Nanobody Workshop Handout: Changing a Binder for a YozE SAM-like Domain

The target is a bacterial YozE SAM-like domain-containing protein, and the binder is a nanobody, a single antibody domain that makes contact mainly through three loops, CDR1, CDR2 and CDR3.

Target sequence: MTFYNFIMGFQNDNTPFGILAEHVSEDKAFPRLEERHQVIRAYVMSNYTDHQLIETTNRAISLYMAN
Starting binder sequence: QVQLVESGGGLVQAGGSLRLSCAVSGRTSSDDVFGWFRQAPGKEREFVATILPKHGITLYADSVKGRFTISRDTAKNMVFLQMNSLKIEDTALYYCAVIDPSNSYYFDDPNEFEYWGQGTQVTVSS

Folding the sequences together gives this model.
Amino acid sequence: MTFYNFIMGFQNDNTPFGILAEHVSEDKAFPRLEERHQVIRAYVMSNYTDHQLIETTNRAISLYMAN
Amino acid sequence: QVQLVESGGGLVQAGGSLRLSCAVSGRTSSDDVFGWFRQAPGKEREFVATILPKHGITLYADSVKGRFTISRDTAKNMVFLQMNSLKIEDTALYYCAVIDPSNSYYFDDPNEFEYWGQGTQVTVSS
Repeated sequence: MTFYNFIMGFQNDNTPFGILAEHVSEDKAFPRLEERHQVIRAYVMSNYTDHQLIETTNRAISLYMAN
Repeated sequence: QVQLVESGGGLVQAGGSLRLSCAVSGRTSSDDVFGWFRQAPGKEREFVATILPKHGITLYADSVKGRFTISRDTAKNMVFLQMNSLKIEDTALYYCAVIDPSNSYYFDDPNEFEYWGQGTQVTVSS
């Protein structure tokens, strides 16, 4: 399962993960086929400036890696 | 507004199994996240397992992966922890906890959980 498909499972939730899912869905450059968490983290660290979104991504990666 | 009551603890030999139960009463939501935590004498409370029933997601501490299984029975309003292949180091007071995830994403951090049960003792002997 790609990270994109994992986080889209939270789309429309009224939660920090739902906010991240919406932002990622609107990001045309997001690596949607990527399964490697290191690549996802590097992309977000380089392309996102909102520290809350970055923190939420790190937590989402933890959930993704555990499942 | 939410009450949690654990049961099923006891004395068991190493290698044995126990099933812990958590009866949930009061206001709950389909979004609620449930966890099991434990505290051994002289140690801080530690994460054991969490379930996000809405998303079908479970999390386990590395020390219990493959041995413990968390599950949710929404119809009975119960949360379970099936503990197999028990080890002496699993000896602890086990707590059930719940959080509304609206403002949280640290589902393995006991400080994030809002409501707690009183705990049930699990003692594993050699």

Structures and outcomes alike are computed by a prediction model; nothing here is measured in a lab.

Residues are numbered sequentially along each chain, not by an antibody scheme. The site lies on two stretches of the target. One runs from F6 to F17 and includes G9, F10, D13, N14, T15 and P16; the other runs from E55 to N67 and includes R59, S62, L63 and A66. Most of these residues sit in helices, while D13, N14, T15 and N67 are in loops. The surface is mixed: F6, F10, F17 and L63 are greasy, D13 and E55 are acidic, and R59 is basic. The model finds no reliable placement for the starting binder, so its contacts cannot be described. Each variant below is compared with the working design, the best one so far.

1. I'd be much obliged if you could tell me whether S104->A with N111->A, both in the binder's CDR3, improves the affinity of this binder for the target.

Result: No, predicted affinity drops, and the starting design stays the working design. Both mutations trim a polar side chain to a methyl group. Neither version has a trustworthy placement, so there are no contacts to explain the decline.

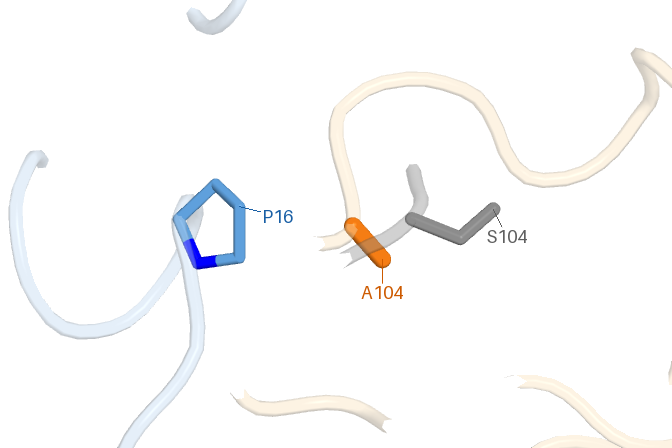
Close-up of S104->A near the target's P16, with the old side chain in gray, the new one in orange and the target's residues in blue. Each close-up shows one of several predicted models, with close polar atoms joined by dashes; only those that persist from model to model count as bonds in the text.

2. If L52->T in CDR2 and S102->V in CDR3 were adopted, would they be worth keeping for binding purposes?

Result: No, predicted binding declines with them, and the working design is unchanged. The pair swaps a greasy side chain for a polar one at 52 and does the reverse at 102. With no dependable placement before or after, the cause stays open.

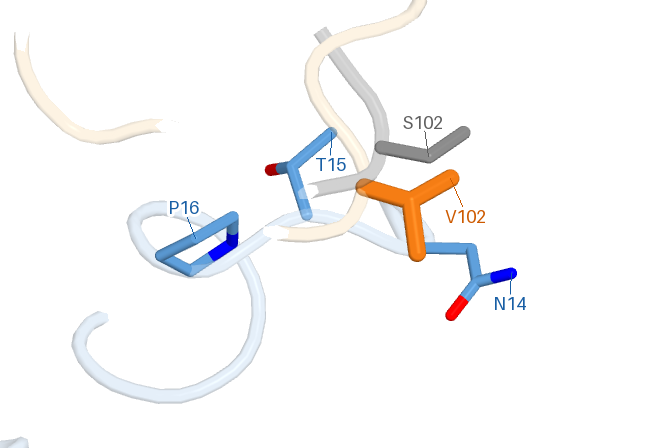
Close-up of S102->V, with the target's N14, T15 and P16.

3. Evaluate how I57->W, in the binder's CDR2, affects this binder compared with the working design.

Result: It probably underperforms the reference, so I57 stays. Tryptophan is still greasy but much larger than isoleucine. The model again offers no reliable placement for either version, and the contacts cannot say whether size is the problem.

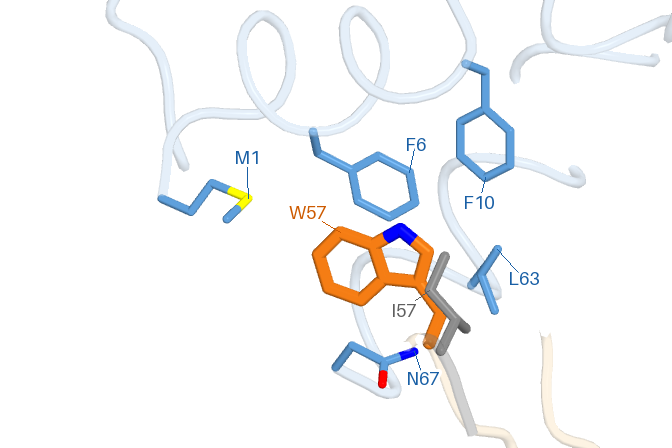
Close-up of I57->W, with the target's M1, F6, F10, L63 and N67.

4. With D31->N in CDR1 and Y105->Q in CDR3, is binding to the target tightened or loosened?

Result: Tightened, by the look of the prediction, and both mutations carry forward. Contacts can now be described. N31 lightly brushes the target's D13. Q105 lies against P16, F17, T56 and R59, hydrogen-bonds to T56, and makes a further hydrogen bond to R59 through its own backbone. Perhaps a slimmer, non-aromatic side chain suits position 105, but the two mutations are not tested apart.

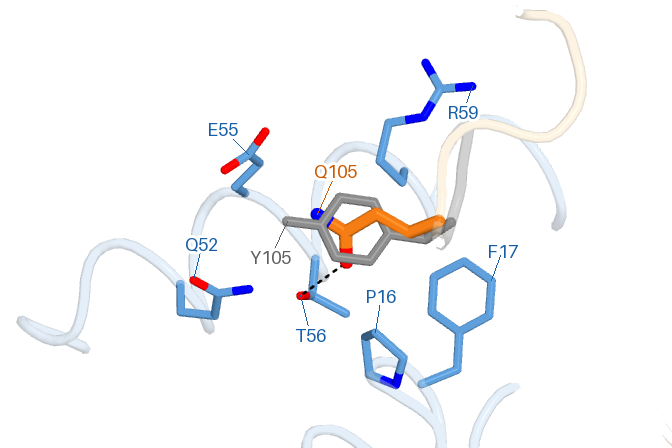
Close-up of Y105->Q, with the target's P16, F17, Q52, E55, T56 and R59.

5. I'd be much obliged if you could tell me whether I99->L, in CDR3, improves the affinity of this binder for the target.

Result: Yes, predicted affinity improves, and L99 joins the working design. Neither side chain has a lasting contact with the target. Elsewhere, the binder's I57 now packs against L63, while the backbone hydrogen bond from Q105 to R59 disappears. The contacts do not show how so mild a swap produces the gain.

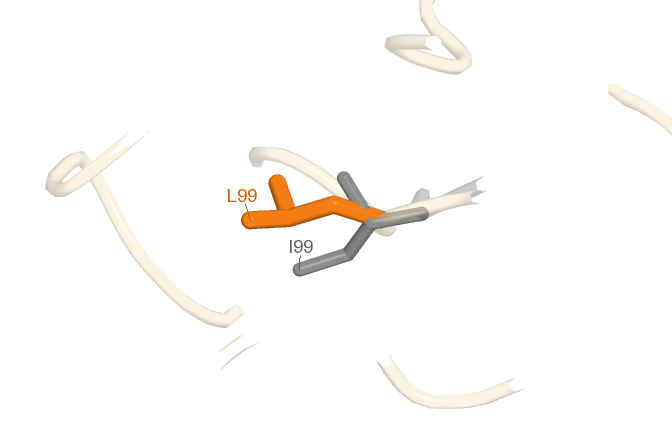
Close-up of I99->L, where no target residue is close enough to be drawn.

6. If L52->V and I57->K, both in CDR2, were adopted, would they be worth keeping for binding purposes?

Result: No, predicted binding declines sharply with them, and both are dropped. In the working design L52 packs against the target's F10, and I57 nestles among F6, F10 and L63. The variant has no reliable placement. A likely reason is that lysine brings a positive charge to a greasy patch, though the share due to L52->V is unknown.

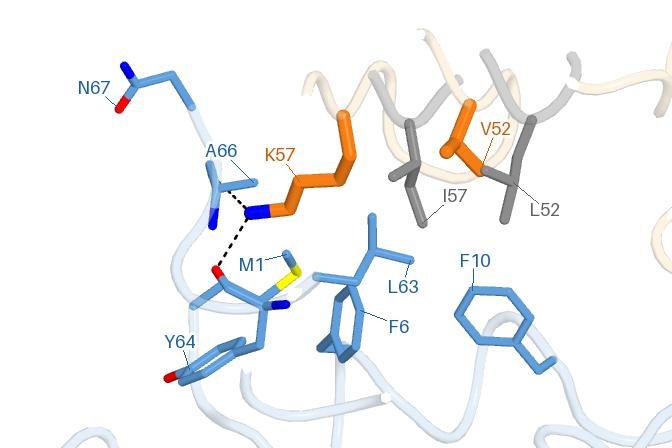
Close-up of L52->V and I57->K, with the target's M1, F6, F10, L63, Y64, A66 and N67.

7. Evaluate how P101->G, in CDR3, affects this binder compared with the working design.

Result: It probably underperforms the reference, so P101 stays. Proline packs against the target's T15, whereas glycine only grazes T15 and P16. Other contacts appear: N31 with T15, K54 with D13, and a hydrogen bond from the S102 side chain to the backbone of N14. They do not rescue the variant, perhaps because glycine has no side chain with which to fill the space.

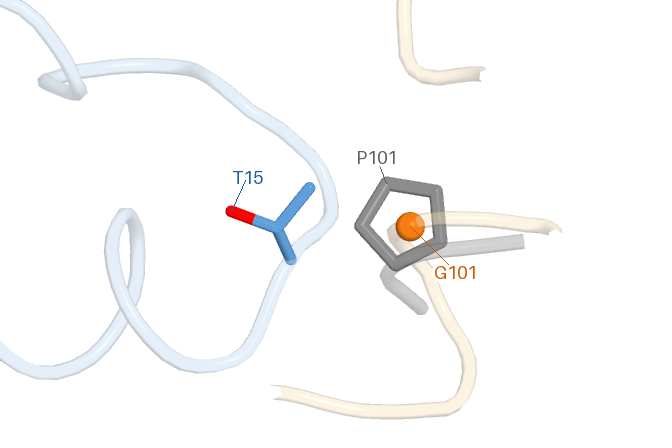
Close-up of P101->G, with the target's T15.

8. With N31->L in CDR1 and I57->P in CDR2, is binding to the target tightened or loosened?

Result: Loosened, by a wide margin in the prediction, and neither mutation is kept. Beforehand, N31 lightly touches the target's D13 and T15, and I57 packs against F6, F10 and L63. Afterwards no dependable placement remains. Proline's rigid ring may fill the greasy patch less well than isoleucine, but the pair cannot be separated.

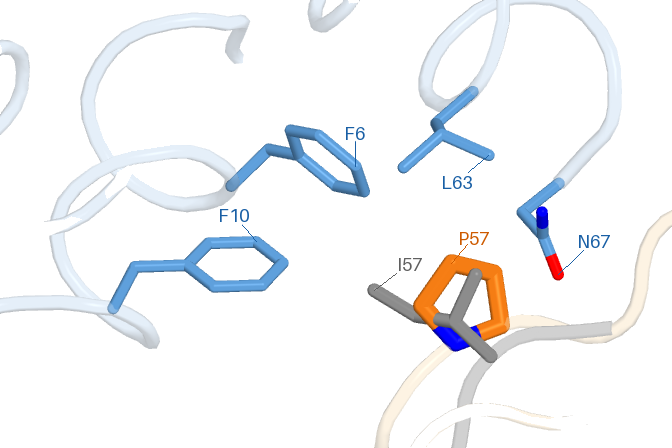
Close-up of I57->P, with the variant laid onto the earlier design's pose, and the target's F6, F10, L63 and N67.

9. I'd be much obliged if you could tell me whether H55->K in CDR2 with Y106->F in CDR3 improves the affinity of this binder for the target.

Result: No, predicted affinity drops heavily, and the working design stands. There, H55 packs against the target's F10 and hydrogen-bonds to D13, while Y106 hydrogen-bonds to E55 and packs against E55 and R59. The variant loses its reliable placement. Phenylalanine lacks tyrosine's hydroxyl, which may matter beside E55, but H55->K could be equally to blame.

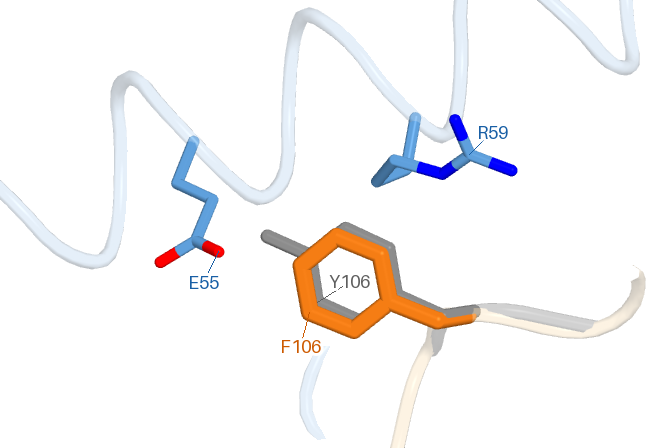
Close-up of Y106->F, with the target's E55 and R59.

10. If S102->A and E112->Y, both in CDR3, were adopted, would they be worth keeping for binding purposes?

Result: Yes, predicted binding improves with them, and both carry forward. S102 grazes the target's N14, T15 and P16; A102 grazes only P16. Position 112 has no lasting contact either way. Around them, N31 now packs against T15, S104 against F17, and the Q105 backbone bonds to R59 again. In exchange, P101 loses its packing on T15, and Q105 loses its packing and hydrogen bond with T56. The gain cannot be assigned to either mutation.

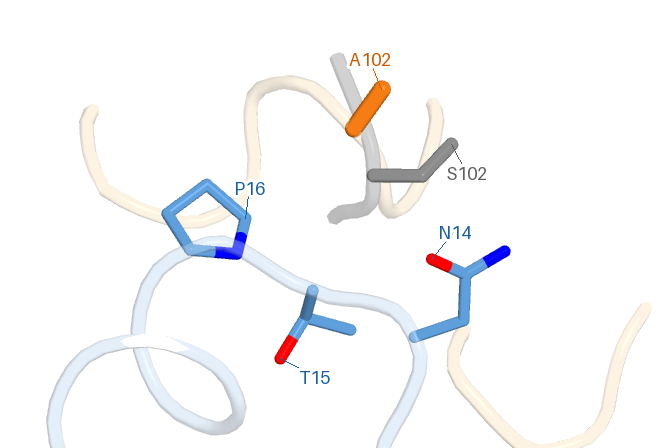
Close-up of S102->A, with the target's N14, T15 and P16.

11. Evaluate how Y106->I, in CDR3, affects this binder compared with the working design.

Result: It probably underperforms the reference, so Y106 stays. Tyrosine lightly touches the target's E55, while isoleucine packs against R59 instead. L59 gains packing on L63 and P101 on T15, but N31 loses T15, S104 loses F17 and Q105 loses its packing on R59. Losing the polar hydroxyl near E55 is a plausible reason.

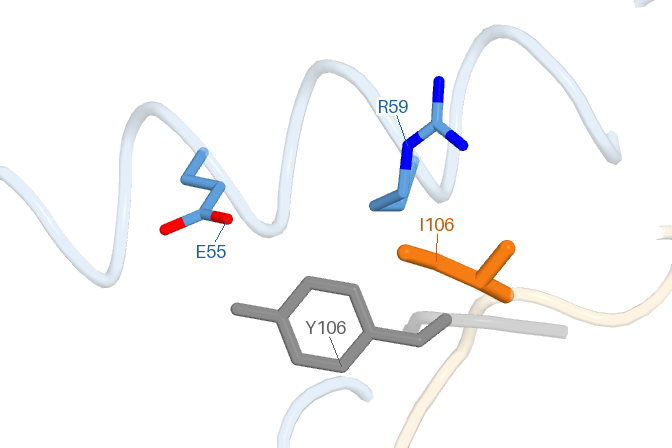
Close-up of Y106->I, with the target's E55 and R59.

12. With A102->M, in CDR3, is binding to the target tightened or loosened?

Result: Loosened, by the look of the prediction, and A102 is retained. Methionine packs against the target's N14, and L59, P101 and Y106 gain contact with L63, T15 and R59 respectively. Yet S104 leaves F17, F107 leaves R59, and D108 loses its salt bridge with R59. The longer side chain probably pushes its neighbours out of better positions.

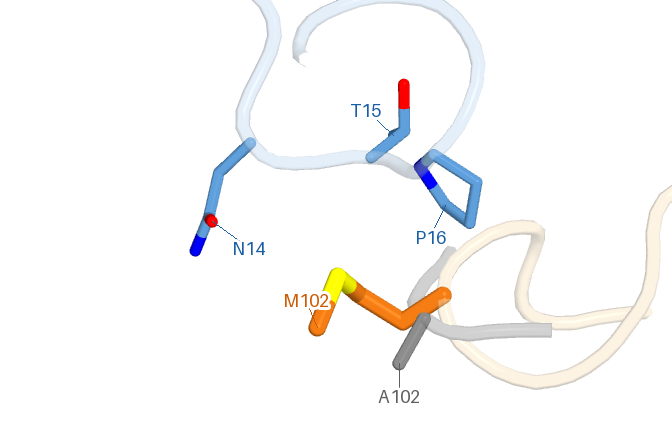
Close-up of A102->M, with the target's N14, T15 and P16.

13. I'd be much obliged if you could tell me whether N31->H in CDR1 with Y106->W in CDR3 improves the affinity of this binder for the target.

Result: No, predicted affinity drops heavily, and both mutations are discarded. In the working design N31 packs against the target's T15 and Y106 lightly touches E55; the variant has no reliable placement. Tryptophan is aromatic but lacks tyrosine's hydroxyl, which may count against it. The part played by histidine is unresolved.

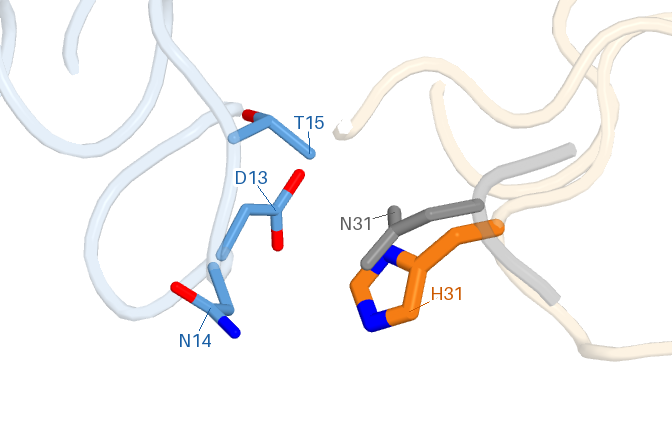
Close-up of N31->H, with the target's D13, N14 and T15.

14. If A102->Y, in CDR3, were adopted, would it be worth keeping for binding purposes?

Result: No, predicted binding declines sharply with it, and alanine stays. Tyrosine packs against the target's N14. H55 gains a side-chain hydrogen bond to the backbone of G9, L59 packs on L63, and P101 packs on T15. Against that, S104 loses F17 and F107 loses R59. A bulky side chain at 102 probably costs the neighbouring residues more than it earns.

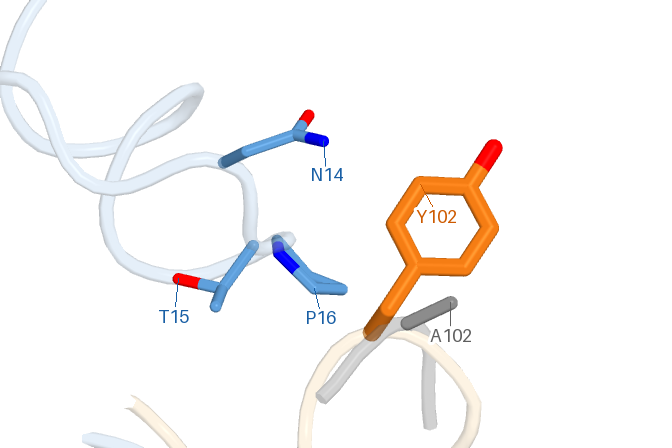
Close-up of A102->Y, with the target's N14, T15 and P16.

15. Evaluate how F107->D, in CDR3, affects this binder compared with the working design.

Result: It probably underperforms the reference by a wide margin, so F107 stays. Phenylalanine packs against the target's F17, R59 and L63. Aspartate forms a salt bridge with R59 but gives up the greasy contacts, and S104 also loses F17. New packing by L59 on L63 and Y106 on E55 does not compensate. The likely reason is that a charged side chain cannot replace a large greasy one here.

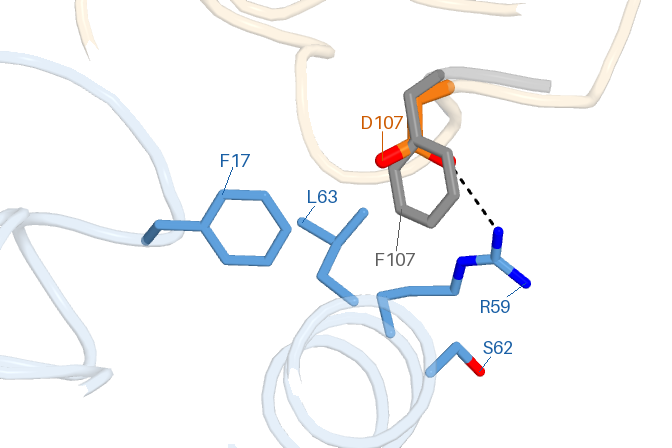
Close-up of F107->D, with the target's F17, R59, S62 and L63.

16. With P101->Q and D108->Y, both in CDR3, is binding to the target tightened or loosened?

Result: Loosened, and severely so in the prediction; the working design is unchanged. Q101 still only grazes the target, touching N14, T15 and P16. D108 has a salt bridge with R59, which Y108 replaces with packing and a hydrogen bond. N31 gains packing on D13, but the Q105 backbone loses its bond to R59. Losing the opposite charge beside R59 may be costly, though P101->Q could contribute.

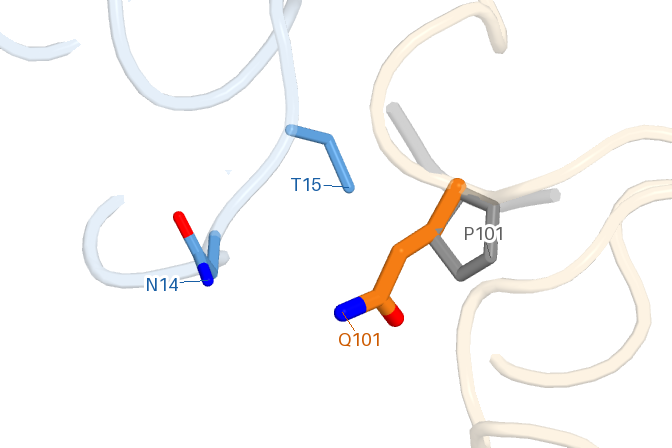
Close-up of P101->Q, with the target's N14 and T15.

17. I'd be much obliged if you could tell me whether I57->F, in CDR2, improves the affinity of this binder for the target.

Result: No, predicted affinity is steady, and isoleucine stays in the working design. Phenylalanine keeps the packing on the target's F6, F10 and L63 and adds N67, while L52 gains L63. The extra contacts bring no clear benefit. Both side chains are greasy, which probably explains why either is accepted.

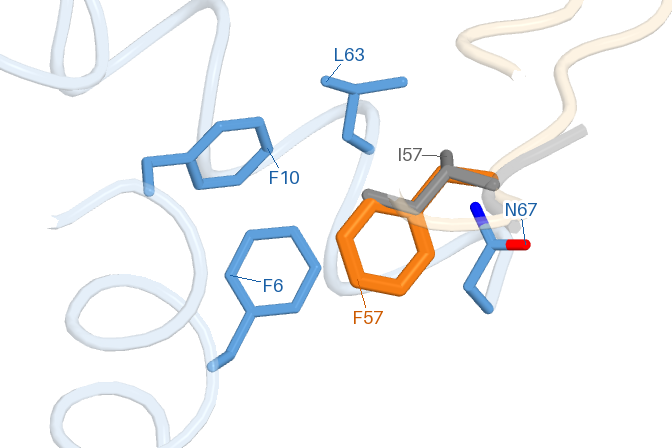
Close-up of I57->F, with the target's F6, F10, L63 and N67.

18. If T58->Y in CDR2 and Q105->L in CDR3 were adopted, would they be worth keeping for binding purposes?

Result: Not especially; predicted binding barely changes, and neither is carried forward. Position 58 bonds to the target's N67 through its backbone, and that bond survives the swap. L105 keeps the packing on P16, F17 and R59, adds E55 and T56, and retains the backbone bond to R59. Much of what 105 contributes may therefore not need a polar side chain.

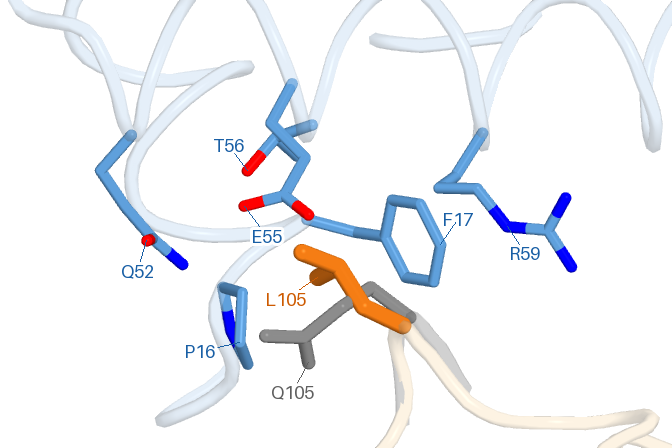
Close-up of Q105->L, with the target's P16, F17, Q52, E55, T56 and R59.

19. Evaluate how N31->K in CDR1 with Q105->Y in CDR3 affects this binder compared with the working design.

Result: It probably underperforms the reference by a wide margin, and both mutations are dropped. K31 swaps packing on the target's T15 for light touches on D13 and N14. Y105 packs on P16, F17, T56 and R59 but loses the backbone bond to R59. L59, P101 and Y106 gain contacts with L63, T15 and R59, while S104 loses F17 and F107 loses R59. The bulkier aromatic ring at 105 may disturb this region, but lysine's share is unknown.

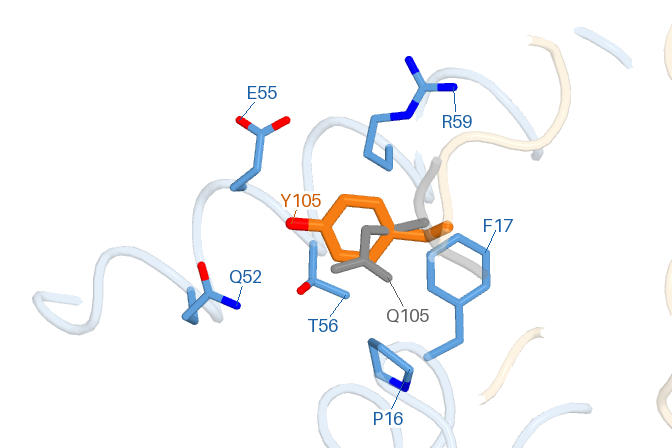
Close-up of Q105->Y, with the target's P16, F17, Q52, E55, T56 and R59.

The best design overall is the one reached with S102->A and E112->Y. It differs from the start by D31->N, I99->L, S102->A, Y105->Q and E112->Y, is predicted to bind far better, and has a confident modelled interface.

Final binder sequence: QVQLVESGGGLVQAGGSLRLSCAVSGRTSSNDVFGWFRQAPGKEREFVATILPKHGITLYADSVKGRFTISRDTAKNMVFLQMNSLKIEDTALYYCAVLDPANSQYFDDPNYFEYWGQGTQVTVSS

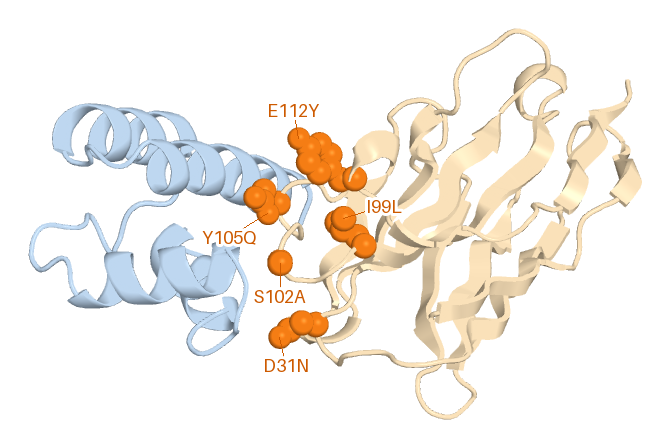
The whole final complex, with the target in pale blue, the binder in pale orange, and the side chains that differ from the start as orange spheres.

What this target wants from a binder

The predictions favor a greasy core with polar and charged contacts around it. In CDR2, position 57 needs a greasy side chain against the target's F6, F10 and L63: isoleucine and phenylalanine score alike, while the lysine and proline variants fail, each alongside a second mutation. L52 supports this patch by packing on F10. In CDR3, F107 belongs against F17, L63 and R59, and replacing it with aspartate alone is very costly.

Around that core, D108 pairs with the target's R59, and K54 forms a salt bridge with D13, although K54 is never varied. H55 packs on F10 and hydrogen-bonds to D13; its one replacement, lysine, is tested only in a pair. Tyrosine is the best choice seen at 106, since isoleucine alone is worse and phenylalanine and tryptophan fail in pairs.

Position 102 should stay small, because methionine and tyrosine each do worse there on their own. Position 105 accepts glutamine or leucine, and tyrosine looks unfavorable, though it is never tested alone. Keep P101, since glycine alone weakens the prediction. Asparagine at 31 is the safest choice seen, but every change there comes with a partner. Finally, I99->L helps without touching the target, so contacts alone do not account for everything.